The target is an ABM domain-containing protein: MISREWKCTLPRRHRDGFMEHLYATGVAETSALPGYRGYQILERELPGDVAEVTLVTYWGSLEDIKAFAGEDIGVAVLYPGDEVYELVPETVVRHYGVVGAAWPTGKE

The starting antibody Fv, numbered sequentially along each chain, is: VH: EVTLKESGPALVKPTQTLTLTCTFSGFSNTTDVGLGGWIRQPPGKALEWLANIYLSNRKFYNPSLKNRLTISKDTSKNQVVLTMTNMDPVDTATYYCARLANGAMDVWGQGTMVTVSS VL: DIQMTQSPSSLSASVGDRVTITCLASEDVSNSLAWYQQKPGKAPKLLIYAADKLQSGVPSRFSGSGSGTDYTLTISSLQPEDFATYYCQQVDAWPWTFGGGTKVEIK

Folding the sequences together gives this model.
């Protein structure tokens, strides 16, 4: 299993609107492709009222990611409308082999 | 509230090209228009997937029909368009467009019946 | 292509009955599976996505379960409005494929 990590920063005041946008774009598109295995959205606060947001998507293989990102999978997929959030996106994307993972077992 | 509506001819002659348009409305985010698919259902038969188009303008086609299908979008008109060449009576079906979300087709148009006959 | 085999092809049941519909994939589809309801003359309506997640606005009497190749749609207490044909769909591989459908008739 492969993870694809995309990062951005933006002003904290735009965080909620951007989160809705992210669900409607990157999350929606990746979840509709073959080989998709899941996602995580990670967030932290940075100095100066800046939010850092990371979208991690999971895939069966590097080849599967090409349906989303094209032949050059290291290039970020960016969407129209990001500019209203004053988004500063990473344009180069990292991929990792998932060598271990566990979630706490339990109830909903 | 997102709604989809198919439009196009109800009757097509064999060998002609079918063009169907899916118009999106009621959306709060114009990116909804970029995640569309087409499905057909012959009378009394099961559903068959035809094509998908994505926000990145990537396109995927049912390989059994790959040489006959073209999908495109015009976000300025909130439209997704399917073109199918060389129509035959076996292509008689109700044609649906749908929005792609959450690994499924979560909003469907009402469908348009296309009859292929002389 | 991943073939989806639904069973039964049709069934009759009474209001209040528990109804179970199965979908067998020819290959592991990794929970990338959806269930749809279609009433006569109407478009399909999404019920379940990702094998077991209930779509917003769908009554809680509908549930999905399964993994790998074997998936199930359950209606815990059949209602008169549940007369319809039900379809599964895999979205794990191109081409996306549907099952043949299960027609549910109310006695």
């Amino acid at each position: 299993m492969i993870s694809r990590e995309w990062k951005c920063t933006l002003p904290r005041r735009h965080r909620d609107g951007f989160m809705e946008h992210l669900y409607a774009t990157g999350v929606a598109e990746t979840s509709a492709l073959p080989g998709y295995r899941g996602y995580q959205i990670l967030e932290r606060e940075l100095p100066g009222d800046v939010a850092e947001v990371t979208l991690v998507t999971y895939w069966g293989s590097l080849e599967d990611i090409k349906a989303f990102a094209g032949e050059d999978i290291g290039v970020a997929v960016l969407y129209p409308g990001d500019e209203v959030y004053e988004l500063v996106p990473e344009t180069v994307v990292r991929h990792y082999g998932v060598v271990g993972a566990a979630w706490p077992t339990g109830k909903e | 509230e997102v709604t989809l509506k198919e439009s196009g001819p109800a009757l097509v002659k064999p060998t002609q090209t079918l063009t169907l348009t899916c118009t999106f409305s009621g959306f709060s985010n114009t990116t909804d228009v970029g995640l569309g698919g087409w499905i057909r259902q012959p009378p009394g038969k099961a559903l068959e997937w035809l094509a998908n188009i994505y926000l990145s303008n990537r396109k995927f086609y049912n390989p059994s029909l790959k040489n006959r299908l073209t999908i495109s979008k015009d976000t300025s008109k909130n439209q997704v368009v399917l073109t199918m060449t060389n129509m035959d009576p076996v292509d008689t079906a109700t044609y649906y467009c749908a929005r792609l979300a959450n690994g499924a087709m979560d909003v469907w148009g009402q469908g348009t019946m296309v009859t292929v006959s002389s | 292509d991943i073939q989806m085999t639904q069973s039964p092809s049709s069934l009759s049941a009474s209001v209040g009955d528990r109804v179970t519909i199965t979908c067998l994939a020819s290959e592991d589809v990794s929970n990338s599976l959806a269930w749809y309801q279609q009433k006569p003359g109407k478009a399909p309506k999404l019920l379940i996505y990702a094998a077991d997640k209930l779509q917003s606005g769908v009554p809680s009497r509908f549930s999905g379960s399964g993994s790998g190749t074997d998936y199930t749609l359950t209606i815990s207490s059949l209602q008169p409005e549940d007369f319809a044909t039900y379809y599964c769909q895999q979205v794990d591989a191109w081409p996306w494929t549907f099952g043949g459908g299960t027609k549910v008739e109310i006695k």

All structures, and all gains or losses in binding, are computed rather than measured.

For the light-chain V91G variant, binding to the target probably improves. The valine, in CDR-L3, only grazes target P34, and glycine stays at the edge of L33 and P34. The gains lie elsewhere: light-chain S30 settles against target R37, and light-chain D92 hydrogen-bonds to the backbone of target G35. Removing the branched side chain may let these loops sit closer. This variant becomes the template, the best design so far and the basis for comparison.

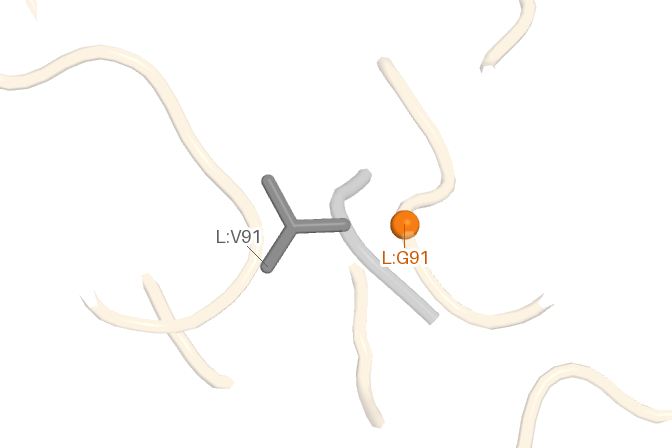
Light-chain V91G is shown with the old residue in gray and the new in orange; target residues, blue in close-ups, are too distant to appear here. Dashes in these pictures mark polar contacts in a single prediction; some don't hold up in repeat predictions, and the text doesn't count them.

Here is the prediction for heavy-chain L55I/light-chain S30Y: binding is sharply up. Isoleucine in CDR-H2 keeps leucine's packing against target T25, E29 and Y79, and its backbone still bonds to E29. Tyrosine in CDR-L1 gives up serine's hydrogen bond to target R37 but still lies against it, while heavy-chain R58 gains contact with target F68. An aromatic ring offers arginine a broad surface, which may help, although neither mutation can be credited alone. Both enter the template.

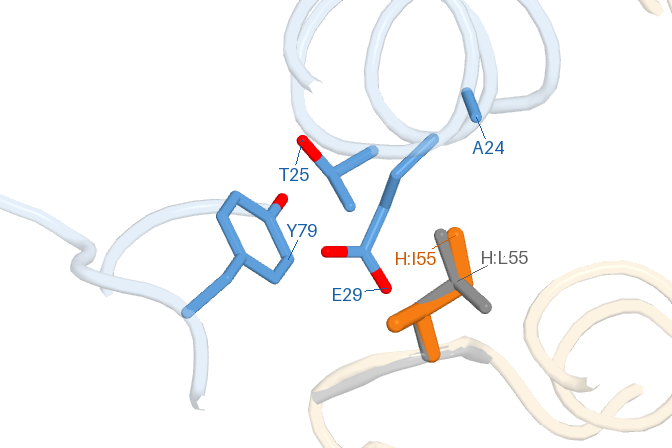
Heavy-chain L55I is shown with target A24, T25, E29 and Y79.

Next under evaluation is heavy-chain N102L/light-chain K53R, and the result is predicted to be a looser binder than the template. Leucine in CDR-H3, like asparagine, merely brushes target S31 and A32. Neither lysine nor arginine in CDR-L2 makes a lasting contact. The contacts do not explain the loss, and the template stands.

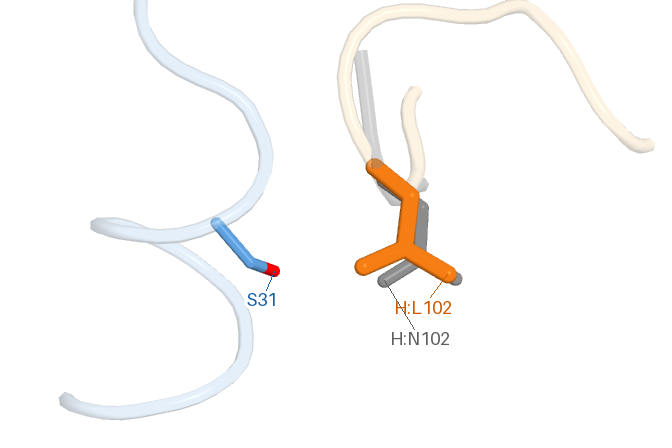
Heavy-chain N102L is shown beside target S31.

The computed effect of heavy-chain S56P/G103K on binding, judged against the template, is a large reduction. The variant cannot be placed reliably on the target, so only the old contacts offer clues. Heavy-chain S56 bonds to target E29 through both backbone and side chain, and proline has neither an amide hydrogen nor a hydroxyl. Heavy-chain G103, in CDR-H3, makes a backbone-to-backbone hydrogen bond with target S31, an approach that may leave no room for lysine. Either mutation could be responsible, and neither is kept.

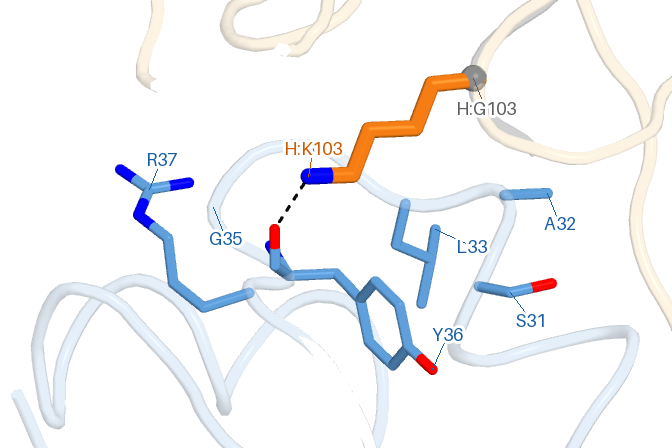
Heavy-chain G103K is shown with target S31, A32, L33, G35, Y36 and R37.

Binding is modelled for heavy-chain S56H, which neither helps nor hurts appreciably. Histidine preserves both hydrogen bonds to target E29, reaches V77 and Y79, and bonds to the backbone of L78. Meanwhile, heavy-chain R58 trades its packing against target F68 for a bond to that residue's backbone. The additional contacts bring no clear advantage, so serine stays.

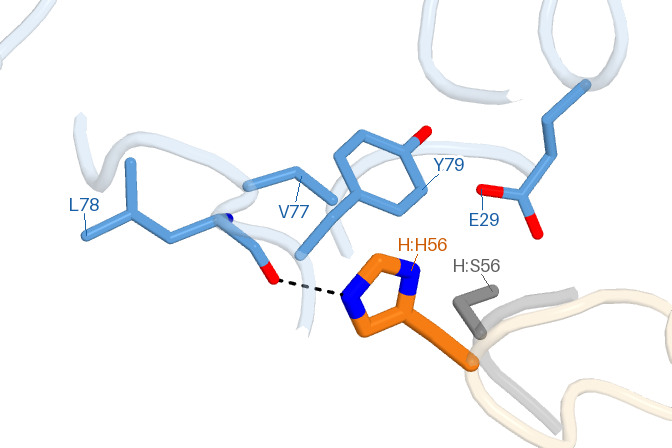
Heavy-chain S56H is shown with target E29, V77, L78 and Y79.

With heavy-chain R58T introduced, predicted affinity for the target falls steeply. This CDR-H2 arginine hydrogen-bonds to the backbone of target K66 and A67 and rests against F68, whereas threonine scarcely reaches A67. Carbonyls exposed at the end of a helix suit a long, positively charged donor, and threonine is probably too short to substitute. The template keeps arginine.

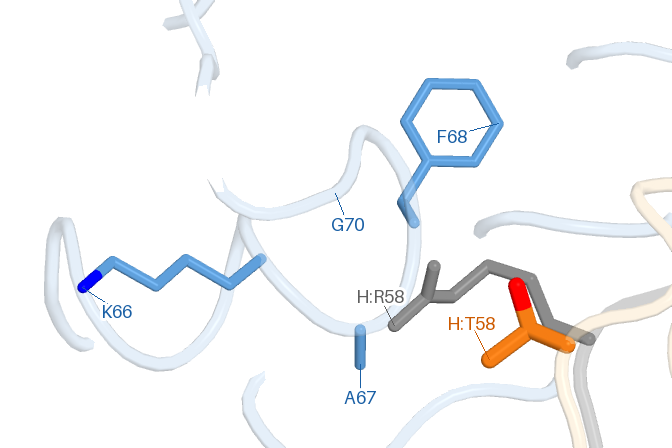
Heavy-chain R58T is shown with target K66, A67, F68 and G70.

For the heavy-chain Y54F/F60V variant, binding probably deteriorates severely. In the template's CDR-H2, Y54 lies against target E29, A32 and L33 and bonds to the A32 backbone, while F60 covers target A67. The mutations remove the first residue's hydroxyl and the second's ring. Either loss could matter, but there is no dependable model of the new complex. Both mutations are dropped.

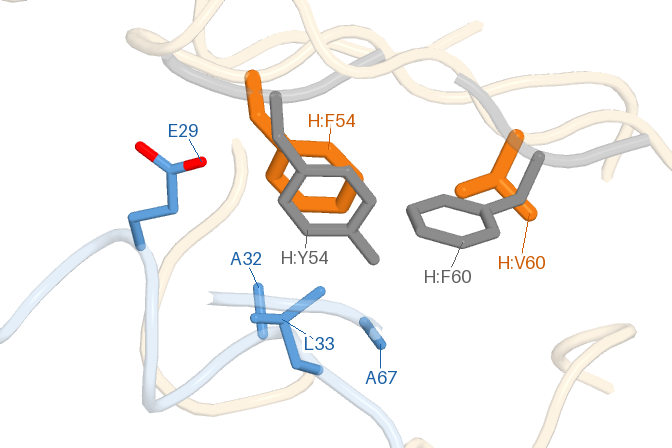
Heavy-chain Y54F/F60V is shown with target E29, A32, L33 and A67.

Here is the prediction for heavy-chain G36S/light-chain W96F: binding is up. Neither glycine nor serine at this CDR-H1 position holds a contact with the target. In CDR-L3, tryptophan only skims target A32 and P34, whereas phenylalanine packs against P34. Aromatic faces pair well with proline, and the smaller ring may fit better here, though an indirect contribution from serine remains possible. Both mutations join the template.

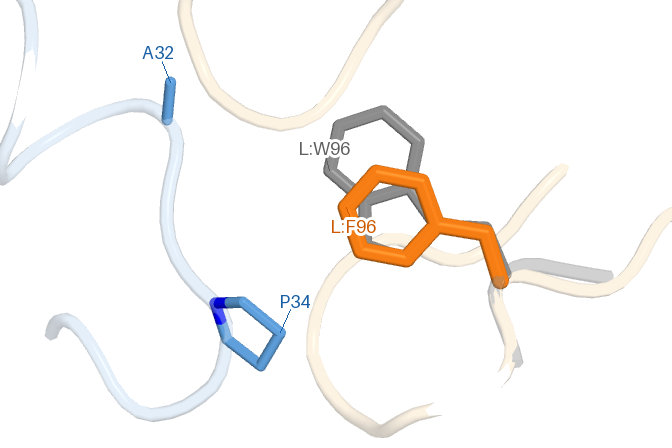
Light-chain W96F is shown with target A32 and P34.

Under evaluation now is heavy-chain Y54W/F60M, and the result is expected to bind far more loosely than the template. Methionine still meets target A67. Tryptophan retains target E29 and L33 but loses both the packing and the hydrogen bond at A32, and heavy-chain G103 loses its bond to target S31. New packing elsewhere, against target A32, L33 and A69, apparently cannot make up for this. The template is unchanged.

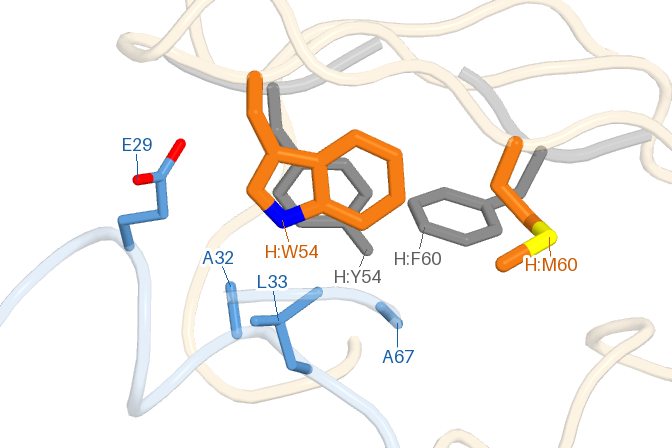
Heavy-chain Y54W/F60M is shown with target E29, A32, L33 and A67.

The computed effect of heavy-chain S56R/R58W on binding, relative to the template, is a reduction. Arginine at position 56 reaches target V77, L78 and Y79 and keeps the backbone bond to E29, but lacks serine's side-chain bond. Tryptophan at 58 spreads over target A67, F68 and A69, losing the bonds that arginine makes to the F68 and A69 backbone in the current template. Broader packing seems a poor exchange for these hydrogen bonds, and neither mutation is retained.

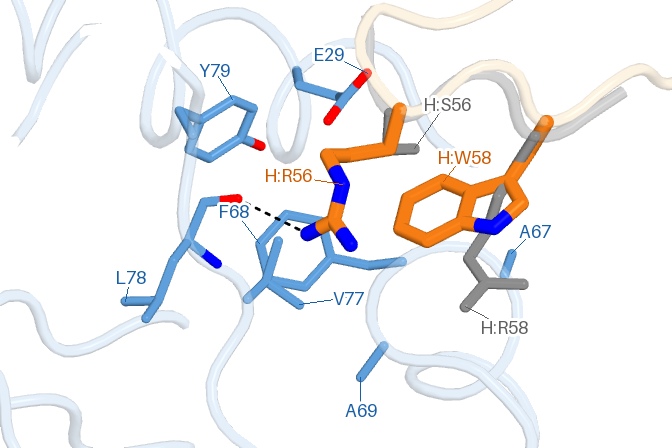
Heavy-chain S56R/R58W is shown with target E29, A67, F68, A69, V77, L78 and Y79.

Binding is modelled for light-chain S32D/F96W, which weakens it. Position 32, in CDR-L1, has no stable target contact with either side chain. Restoring tryptophan at 96 reduces the packing against target P34 to a glancing touch. This supports a preference for phenylalanine, although aspartate's added charge may also carry a cost. The template keeps serine and phenylalanine.

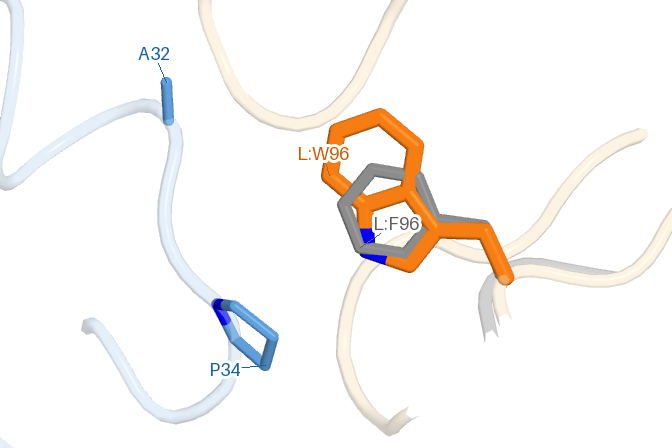
Light-chain F96W is shown with target A32 and P34.

With heavy-chain Y54W/light-chain G91D introduced, predicted affinity drops sharply. Tryptophan contacts the same target residues as tyrosine, but its hydrogen bond goes to the backbone of E29 instead of A32, and heavy-chain S56 loses its side-chain bond to target E29. Aspartate lightly touches target S31 through P34, a stretch with no positive side chain to balance it. Both the altered bonding and the unpaired charge may contribute, and the variant is set aside.

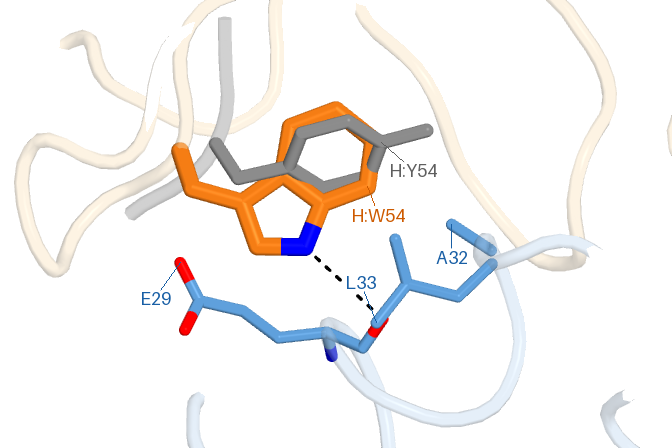
Heavy-chain Y54W is shown with target E29, A32 and L33.

For the heavy-chain T31Y variant, binding probably persists about unchanged. The CDR-H1 threonine has no consistent contact, while tyrosine lies against target H21 and T25 and hydrogen-bonds to H21 and the P80 backbone. Why these additions bring no benefit is unclear from the contacts. Threonine remains in the template.

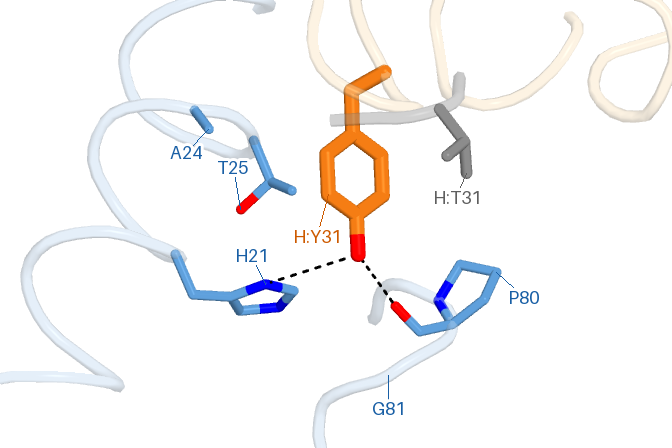
Heavy-chain T31Y is shown with target H21, A24, T25, P80 and G81, with the old binder superimposed on the new pose.

Here is the prediction for heavy-chain F60A/light-chain D92S: binding is down. Alanine no longer reaches target A67. Serine in CDR-L3 preserves the backbone-to-backbone bond with target G35, but loses aspartate's side-chain bond to G35 and its salt bridge with R37. Light-chain F96 also slips from target P34. These losses appear to outweigh new packing by other residues, though the two mutations cannot be separated. Neither is carried forward.

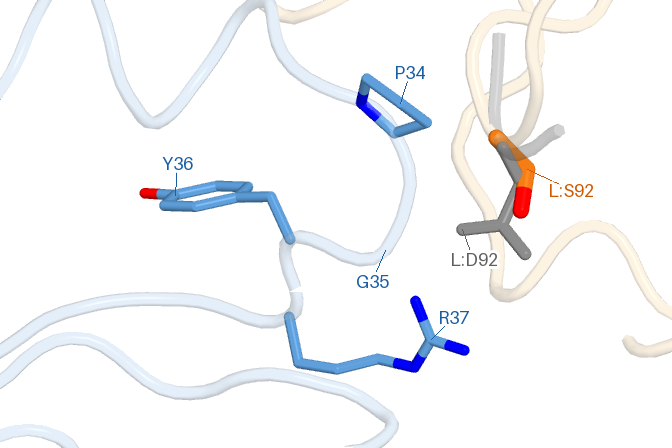
Light-chain D92S is shown with target P34, G35, Y36 and R37.

When heavy-chain Y54I/F60I is evaluated, the result is predicted to be a looser binder than the template. Isoleucine at 60 maintains contact with target A67, but at 54 it holds only L33 and cannot hydrogen-bond through its side chain. Heavy-chain G103 switches its backbone bond from target S31 to A32, and heavy-chain L35 leaves target A28. This suggests a less favorable seating on the helix, despite new packing elsewhere. The template stands.

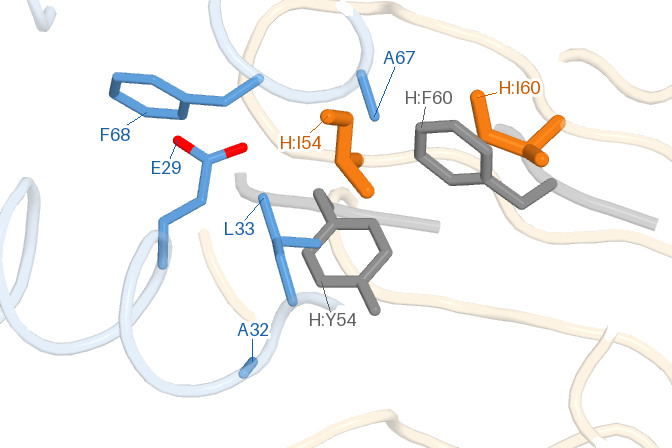
Heavy-chain Y54I/F60I is shown with target E29, A32, L33, A67 and F68.

The best design overall carries heavy-chain G36S/L55I and light-chain S30Y/V91G/W96F. Its interface is modelled with confidence, and it is predicted to bind far better than the starting Fv.

Its sequence is: VH: EVTLKESGPALVKPTQTLTLTCTFSGFSNTTDVGLSGWIRQPPGKALEWLANIYISNRKFYNPSLKNRLTISKDTSKNQVVLTMTNMDPVDTATYYCARLANGAMDVWGQGTMVTVSS VL: DIQMTQSPSSLSASVGDRVTITCLASEDVYNSLAWYQQKPGKAPKLLIYAADKLQSGVPSRFSGSGSGTDYTLTISSLQPEDFATYYCQQGDAWPFTFGGGTKVEIK

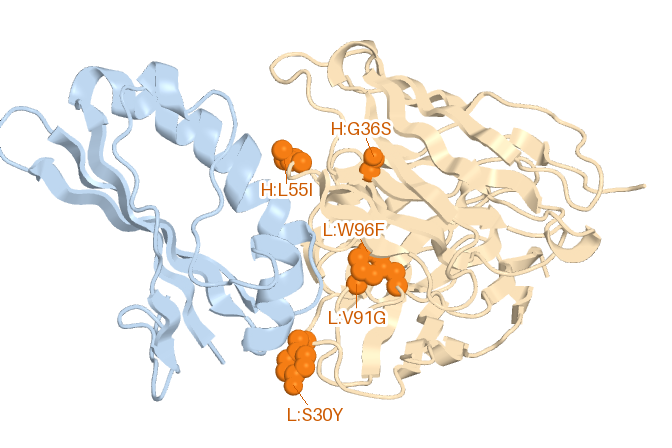
The final complex is shown with the target in pale blue, the binder in pale orange, and side chains that differ from the start as orange spheres.

Against this target, the predictions favor a hydrogen-bonded grip by the heavy chain. Y54 supplies a ring and a hydroxyl at target A32, I55 and S56 hold target E29, and R58 reaches the backbone around target F68. Histidine is tolerated at 56. Hydrophobic heavy-chain L35 and F60 cover target A28 and A67, while the small G103 pairs with the backbone of target S31.

On the light chain, they favor glycine at 91, aromatic W94 and F96 against target P34, and acidic D92 together with aromatic Y30 at target R37. Several of these preferences rest on paired mutations or on modelled contacts alone.

The predictions argue against shortening heavy-chain R58 and, with the same caution about pairs, against replacing heavy-chain Y54 or F60, putting proline at heavy-chain 56, or crowding heavy-chain 103 or light-chain 91 with a charged side chain. They generally favor preserving the central hydrogen bonds over adding contacts at the rim.